Picture an arginine standing out from a helix, long, flexible and positively charged at the tip. It belongs to our target, a putative pre-16S rRNA nuclease from Hamadaea, and our sequence may cover just one domain of that protein.

Here is the target: MTSPWVRGVRLGIDVGSVRVGVAKCDPDGILATPLLTLARDNSVDVSVLDTAGIRSATVGVPADIAEIARLVTEHDSVEVVVGLPVNLAGMEGPAAKKVRDYVRVLAEVIAPVPIVMADERMSTVTAARRLSDRGVKGKRQRAVVDQAAAVEILQHYLESRRRQG

And here is the 65-residue minibinder we start from: QEKEFGGKFTLEILVQLSPNKLLFRVRYPSGKEQWFYVELENELTENTSEKYIDDTILEVVEAAQ

The predicted pose of the binder on its target:
Amino acid sequence: MTSPWVRGVRLGIDVGSVRVGVAKCDPDGILATPLLTLARDNSVDVSVLDTAGIRSATVGVPADIAEIARLVTEHDSVEVVVGLPVNLAGMEGPAAKKVRDYVRVLAEVIAPVPIVMADERMSTVTAARRLSDRGVKGKRQRAVVDQAAAVEILQHYLESRRRQG
Amino acid sequence: QEKEFGGKFTLEILVQLSPNKLLFRVRYPSGKEQWFYVELENELTENTSEKYIDDTILEVVEAAQ
């Protein structure tokens, strides 16, 4: 069971190893649009980060997670949708674990705003992005591709929620 | 906008994530920037003093040194 629909802005997040693509929707949840791309802050390893330590401020918050938290507040976001990479059979691997580790930390920072994990098997933009990364020539081009993946993730979620209800 | 803390650091950004959660970024004299997250024991209200918030920020940053 998904949570009841609450009117408000959603953010869509595509978590990559180097960059994080961000999208948002209108308050009525009709259309996802690109917002920005963040650099991953790899100075903090989220896989070993104890959320109790974050609460006590003994370890600094990763900059990209902090920026997402700012966006959640700025847009009065009611929900954050994060792509979960799974294989075609629906099985999670190392990439999914990395995203879940990231989300564990993000969820602590933005609570009580909920995070929904969206299955990326249906993401054709994410697949195309991975192919095009071999030929990507510039920083601006890469940012656009990352945001497009985030838009697809969010848009698919919005359409799925409308079908459910 | 920015607020100096006795030459120890500059507070660059302060965001209230919820009634009892603050997120802030400081800049040290070296130029290094660092984000902090703190969950407060008491909810912030319109009556909460600036001094209480400043003291909390200073305490969090110093504890992380």

Every structure and outcome you will meet comes from a model, and none has been checked at the bench. A script picks the swaps, always in the binder, and each mutant is compared with the best so far, our working design.

We begin with p.Leu23Val in the binder's third strand and p.Glu39Asp in its fourth. The starting design has no reliable placement on the target, so neither old residue has a known partner. The predicted effect is unfavorable. The mutant, with both side chains shortened, finds no settled position either, so contacts cannot tell us why.

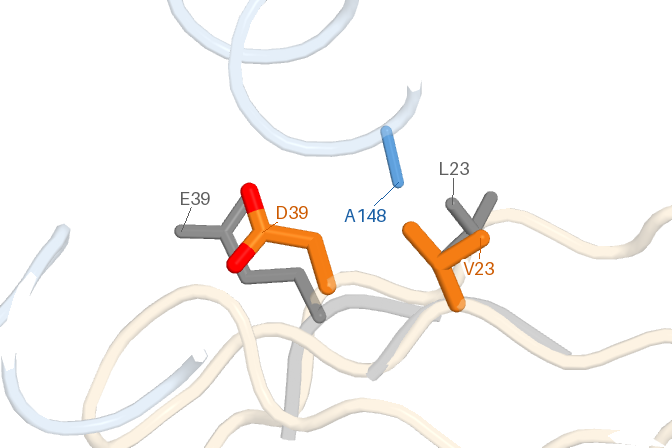
Swaps p.Leu23Val and p.Glu39Asp near target Ala148, the old binder overlaid on the new pose, with old side chains gray, new ones orange and target residues blue. Here and below, any dashes link polar atoms that lie close in one sampled model; the description keeps to bonds found in a majority of the models.

On those same strands, p.Lys21Leu and p.Trp35Leu replace a charged side chain and an aromatic one, again without known partners. By the model's reckoning, this mutant is a weaker binder than the working design. It too remains unplaced.

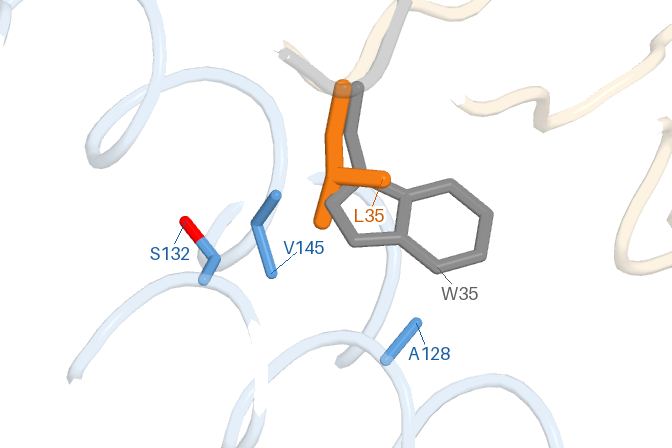
Swap p.Trp35Leu with target Ala128, Ser132 and Val145, the old binder overlaid on the new pose.

Now pair p.Lys21His with p.Glu39Asp, still with no established contacts to lose. After these swaps, the binder is predicted to bind more loosely. Both polar groups have less reach, but there is no trustworthy interface to interpret.

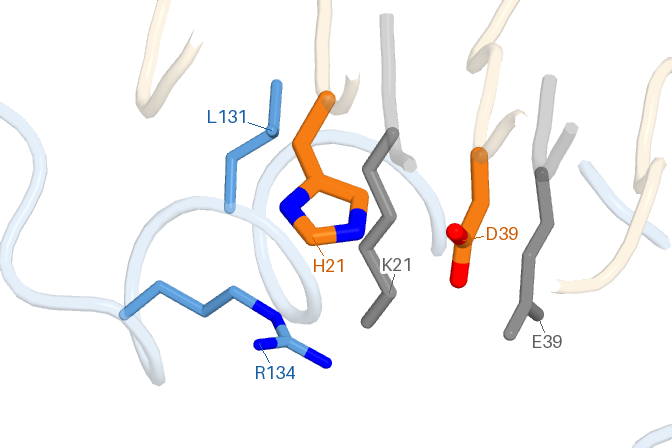
Swaps p.Lys21His and p.Glu39Asp with target Leu131 and Arg134, the old binder overlaid on the new pose.

Take p.Lys21Met with p.Ala64Phe, near the end of the binder's helix, where the alanine also has no assigned partner. Once these are in the sequence, affinity is expected to be lower. The added hydrophobic surface yields no dependable pose, and we keep the starting design.

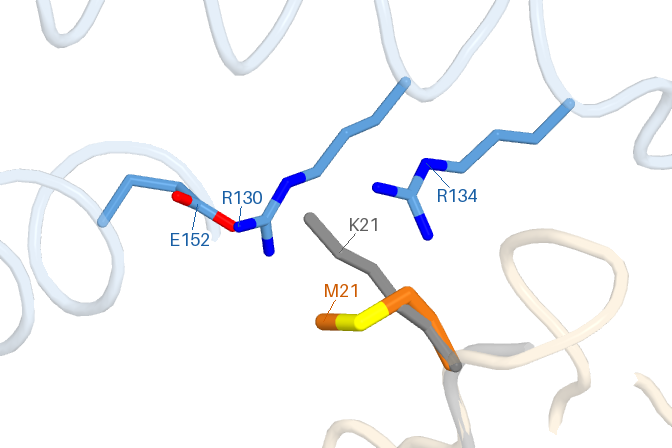
Swap p.Lys21Met with target Arg130, Arg134 and Glu152, the old binder overlaid on the new pose.

Next come p.Ile13Glu in the second strand and p.Tyr37Ala in the fourth, replacing residues with no known contacts. The binder is predicted to hold the target more tightly than the working design does, and we carry both swaps forward. Now we have a pose. Glu13 forms a salt bridge with target Arg70, our helical arginine, while Ala37 grazes target Ile54, Ala57 and Val61. Plausibly the acid anchors the binder while losing the tyrosine ring lets the strand approach, though we cannot divide the credit.

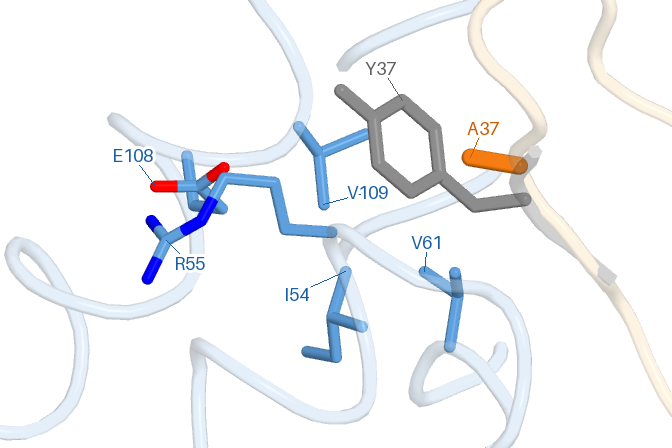
Swap p.Tyr37Ala amid target Ile54, Arg55, Val61, Glu108 and Val109.

Consider p.Leu17Val, p.Gln34Asn, p.Phe36Leu and p.Ala64Arg. Leu17, in the second strand, rests on target Ala69, Gln34 and Phe36 lie against target Gly60, and Ala64 brushes target Ala57 and Thr58. The resulting mutant is modelled as a looser binder than the working design. The pose becomes uncertain. Shorter side chains may fall short of those small target residues, or the arginine may crowd its spot.

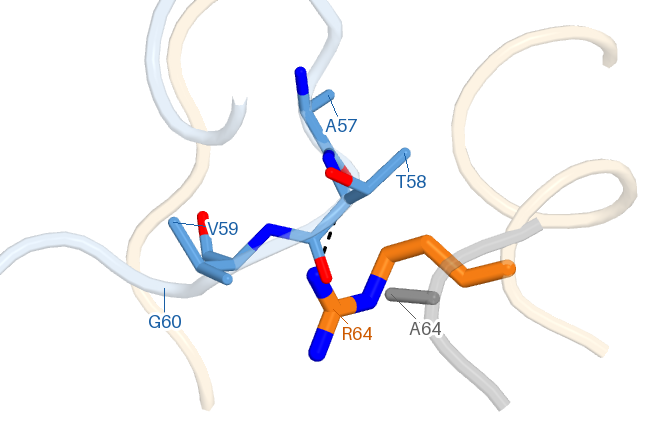
Swap p.Ala64Arg beside target Ala57, Thr58, Val59 and Gly60.

With p.Gln34Val and p.Asp55Asn, we change the glutamine lying on target Gly60 and a helix aspartate with no lasting contact. The model predicts essentially no effect, so the working design stays. Val34 only skims the glycine and Asn55 finds no partner, suggesting that the glutamine's packing matters little.

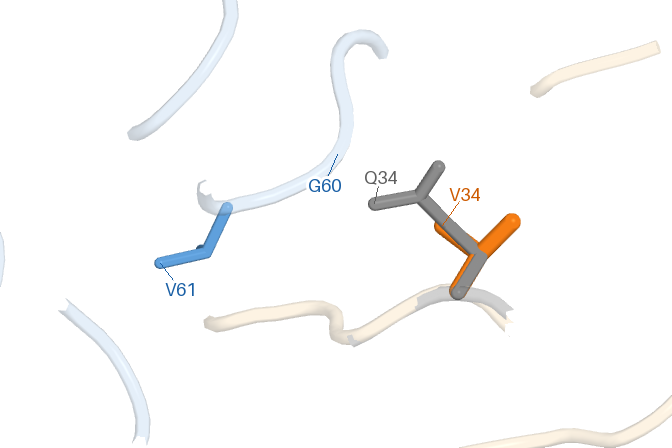
Swap p.Gln34Val beside target Gly60 and Val61.

The swap p.Gln34Val returns, joined by p.Glu33Arg in the same strand, p.Glu41Leu in the following loop and p.Ala63Lys in the helix. Of the old residues, only Gln34 steadily touches the target, at Gly60. The model rates this mutant a stronger binder, and it becomes the working design. Lys63 now leans on target Thr58, and the binder's Trp35 gains packing against target Arg70. Val34 again skims the glycine, while Arg33 and Leu41 have no steady partners. The new packing may explain the gain, as may the more positive overall charge, but no swap is isolated.

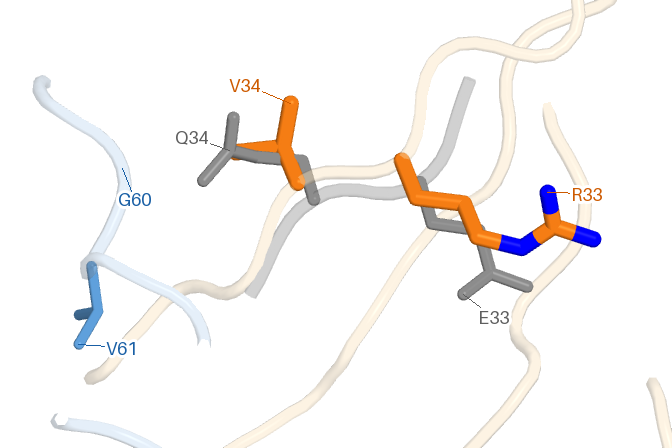
Swaps p.Gln34Val and p.Glu33Arg near target Gly60 and Val61.

Look now at p.Trp35Lys and p.Phe36Trp. Trp35 makes a backbone-to-backbone hydrogen bond with target Val61 and packs against that valine, Ala63, Ala66 and Arg70. Phe36 covers target Val59 and Gly60. After these swaps, the binder is expected to bind far more loosely, and we lose any reliable pose. Lysine can offer the same backbone, but it lacks the broad ring and brings positive charge toward the target's arginine. The larger ring next door may also fit poorly.

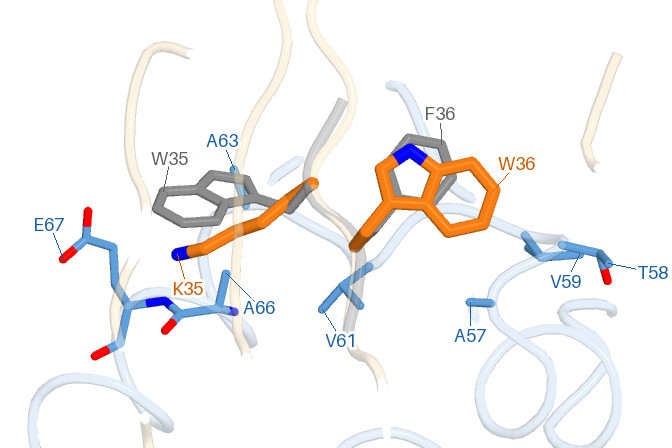
Swaps p.Trp35Lys and p.Phe36Trp overlaid on the earlier pose, with target Ala57, Thr58, Val59, Val61, Ala63, Ala66 and Glu67.

We turn to p.Glu13Asp, p.Val15Glu, p.Leu17His and p.Leu23Ile, all facing the target's helix. Glu13 pairs with target Arg70 and Val15 grazes it, while Leu17 and Leu23 sit on target Ala69 and Ala66 respectively. With these in place, affinity is expected to be much lower. The model cannot place the mutant. Aspartate keeps the charge but may lack the reach, and histidine and a branched isoleucine may sit badly on the alanines.

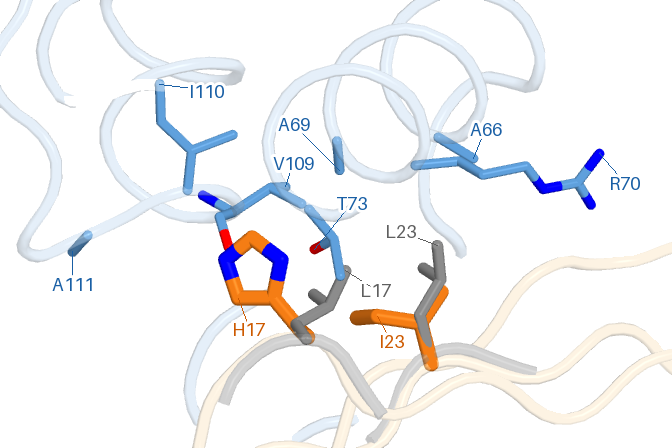
Swaps p.Leu17His and p.Leu23Ile overlaid on the earlier pose, with target Ala66, Ala69, Arg70, Thr73, Val109, Ile110 and Ala111.

Then we have p.Glu13Gln, p.Leu17Met, p.Lys21Leu and p.Ala64Gly. Besides the salt bridge to target Arg70 and the packing on target Ala69, this involves Lys21, which hydrogen-bonds to the backbone of target Glu108 and Val109, and Ala64, resting on target Thr58. The predicted grip is far looser than the working design's, with no settled pose. Glutamine has no charge for a salt bridge, and a leucine side chain cannot donate hydrogen bonds, so either loss could contribute.

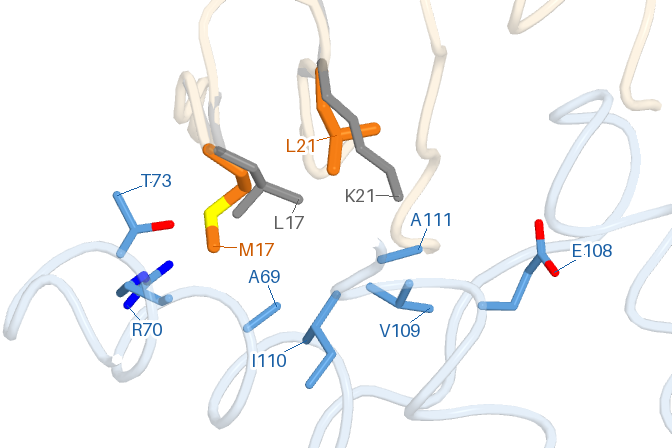
Swaps p.Leu17Met and p.Lys21Leu overlaid on the earlier pose, with target Ala69, Arg70, Thr73 and Glu108 through Ala111.

Under evaluation now are p.Leu17Ile, p.Phe36Ile, p.Val38Ile and p.Lys63Leu. On the target, the old residues cover, in order, Ala69, Val59 with Gly60, Ala57, and Thr58. The mutant is computed to be a much looser binder, and its placement is unreliable. Every newcomer is hydrophobic, so it seems that greasiness alone is not enough and that shape may count.

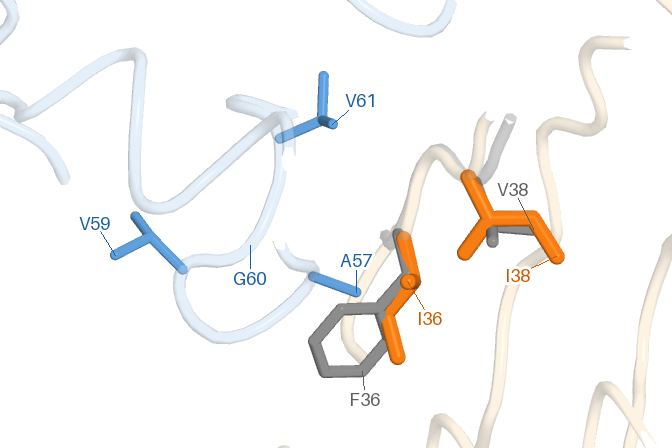
Swaps p.Phe36Ile and p.Val38Ile with target Ala57, Val59, Gly60 and Val61.

Try p.Val34Gln, with p.Glu43Asp in a loop and p.Glu50Gln and p.Leu58Arg in the helix. Val34 skims target Gly60, and the others have no lasting contact. The predicted effect is unfavorable. Gln34 still only skims, and the other newcomers find no partners. Elsewhere, Glu39 gains a backbone hydrogen bond with target Ser56 and Leu41 meets target Arg55, but Phe36 leaves target Gly60 and Lys63 leaves target Thr58. These mixed changes offer no clear explanation.

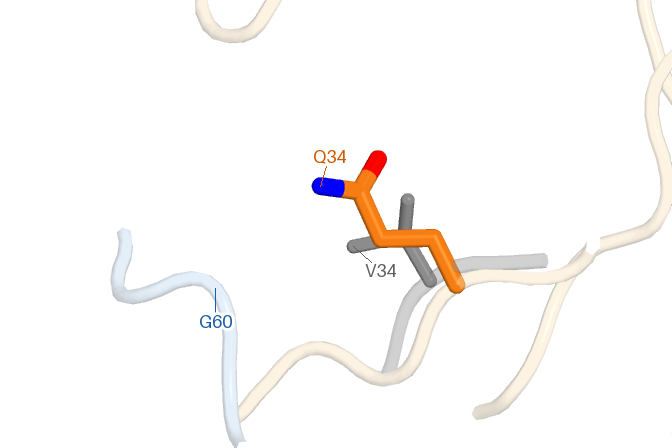
Swap p.Val34Gln beside target Gly60.

With p.Glu13Phe and p.Leu17Ala, we revisit the partners of target Arg70 and Ala69. By the model's reckoning, this mutant is far weaker than the working design, and no dependable pose survives. An aromatic ring can stack on arginine but cannot balance its charge, and alanine probably leaves a gap where the leucine sat.

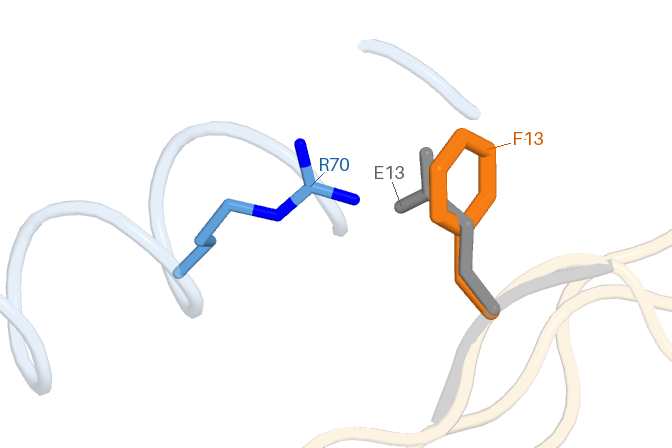
Swap p.Glu13Phe overlaid on the earlier pose, beside target Arg70.

Next, p.Leu17Ile and p.Phe36Val alter the residue on target Ala69 and the one on target Val59 and Gly60. The binder is predicted to bind much more loosely, and again its position is uncertain. Both newcomers branch close to the backbone, which suits a strand but may not reproduce the reach of leucine or the flat face of phenylalanine.

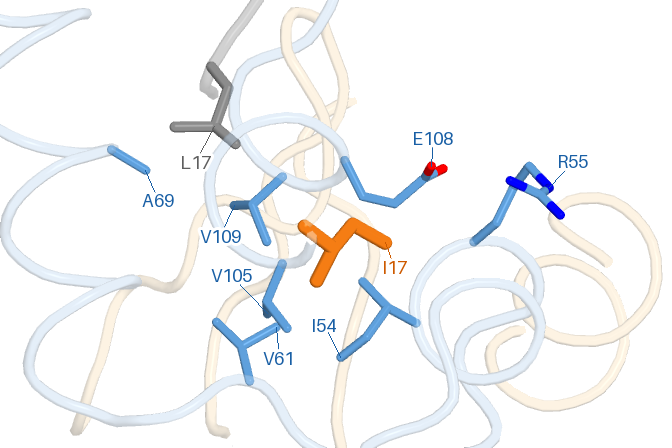
Swap p.Leu17Ile overlaid on the earlier pose, with target Ile54, Arg55, Val61, Ala69, Val105, Glu108 and Val109.

Over in the binder's helix, p.Thr56Val and p.Glu59Lys replace residues that have no steady hold on the target. Once they are in, affinity is expected to be much higher, and this becomes our working design. Val56 brushes target Ile54, while Lys59 lies against target Thr51 and hydrogen-bonds to the backbone of target Ala52.

The pose shifts too. Trp35 adds a backbone hydrogen bond with target Gly60, and Ala37 adds one with target Thr58 while packing on target Val109. Trp35 gives up its packing on target Arg70, Phe36 on target Gly60, and Val38 on target Ala57. Catching the target's loop may help the strands pair more fully, though the credit belongs to both swaps together.

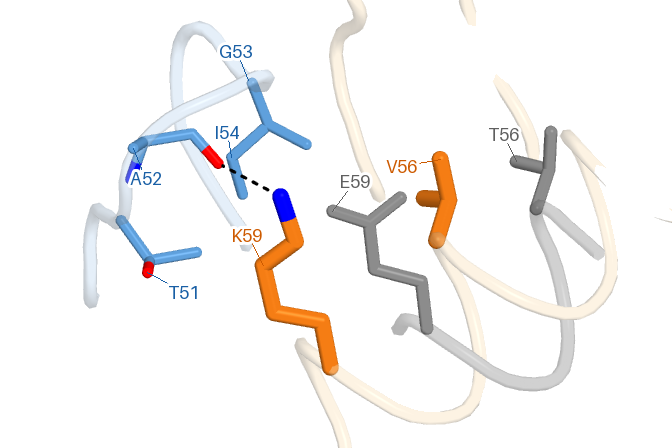
Swaps p.Glu59Lys and p.Thr56Val with target Thr51, Ala52, Gly53 and Ile54.

Now take p.Glu39Asp, p.Leu40Glu, p.Leu41Ile and p.Lys59Ala. Glu39 pairs its backbone with target Arg55 and Ser56, and both packs on and salt-bridges that arginine, despite sitting near the like-charged target Glu108. Leu40 grazes target Ile54 and Arg55, Leu41 covers those and Gly53, and Lys59 holds target Thr51 and Ala52. The mutant is predicted to hold on far more loosely. None of the new residues keeps a steady contact, the pose shifts, and the recent gains at Trp35 and Ala37 vanish. Fresh packing elsewhere, including Val15 on target Arg70, apparently cannot make up for releasing this end of the interface.

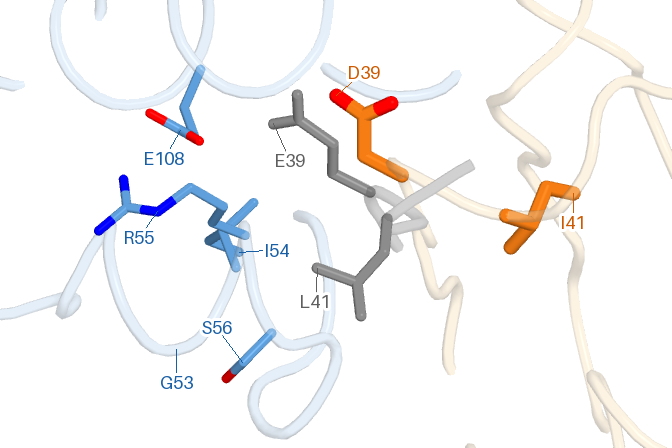
Swaps p.Glu39Asp and p.Leu41Ile with target Gly53, Ile54, Arg55, Ser56 and Glu108.

Consider p.Trp35Tyr, p.Ala37Tyr, p.Leu40Gln and p.Lys63Tyr. Trp35 and Ala37 pair with the target's backbone, the former packing on target Val61, Ala63 and Ala66, the latter on target Val109. Leu40 grazes target Ile54 and Arg55, and Lys63 now rests on target Leu49. The result is modelled as a far looser binder, without a reliable pose. Restoring Tyr37 may wedge the strands apart, which would fit the unplaced designs we began with, though the other swaps may contribute.

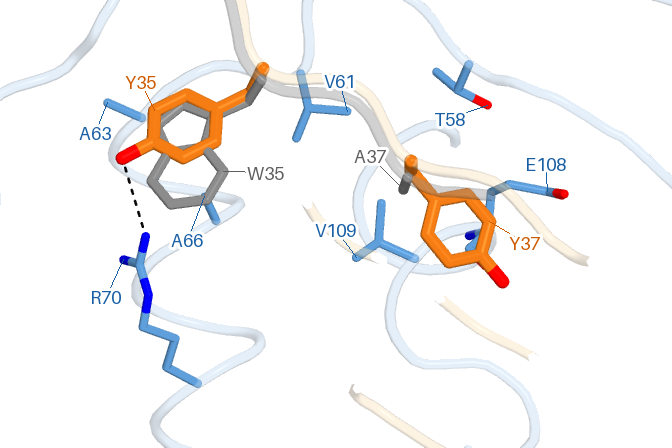
Swaps p.Trp35Tyr and p.Ala37Tyr with target Thr58, Val61, Ala63, Ala66, Arg70, Glu108 and Val109.

Here are p.Lys21Leu and p.Tyr52Leu. Lys21 hydrogen-bonds to the backbone of target Glu108, Val109 and Ala111, where a helix ends, and Tyr52, in the binder's helix, brushes target Gly53. The predicted effect is strongly unfavorable, and the pose is no longer dependable. Lysine probably caps the exposed carbonyls there, which leucine cannot do, but losing the tyrosine could also disturb the binder's fold.

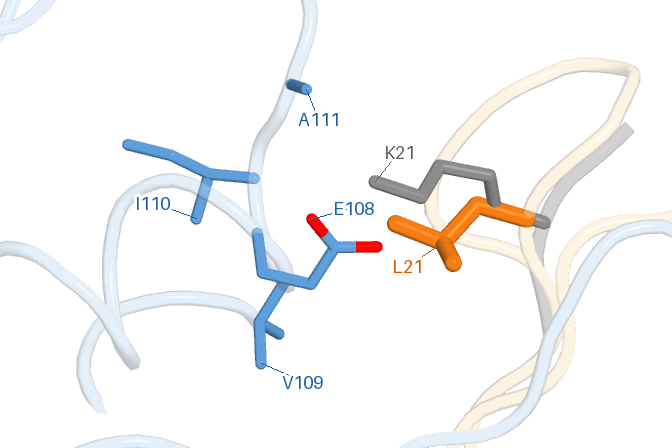
Swap p.Lys21Leu overlaid on the earlier pose, with target Glu108, Val109, Ile110 and Ala111.

Our best design therefore carries p.Ile13Glu, p.Glu33Arg, p.Gln34Val, p.Tyr37Ala, p.Glu41Leu, p.Thr56Val, p.Glu59Lys and p.Ala63Lys. It is predicted to bind far better than the start, with a confidently modelled interface.

Its sequence reads: QEKEFGGKFTLEELVQLSPNKLLFRVRYPSGKRVWFAVELLNELTENTSEKYIDDVILKVVEKAQ

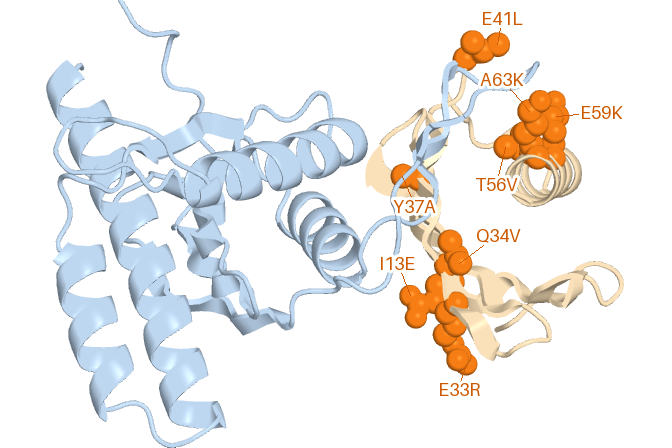
The whole final complex, target pale blue and binder pale orange, with side chains that differ from the start as orange spheres.

So what does this target want? The predictions favor a strand that pairs along target Arg55 to Val61 through binder positions 35, 37 and 39, with a broad tryptophan at 35, a phenylalanine at 36 and a small residue at 37. They favor glutamates at 13 and 39 for target Arg70 and Arg55, and leucines at 17 and 23 over target Ala69 and Ala66. Lysines at 21 and 59 supply hydrogen bonds to the target's backbone, while Val38, Leu41, Lys63 and Ala64 round out the packing.

Since swaps always came in groups, the cautions are inferences too. The predictions argue against bulk at 37, shortening the glutamates or removing the charge at 13, stripping the amines from 21 and 59, and assuming that any hydrophobic side chain can stand in for Leu17 or Phe36.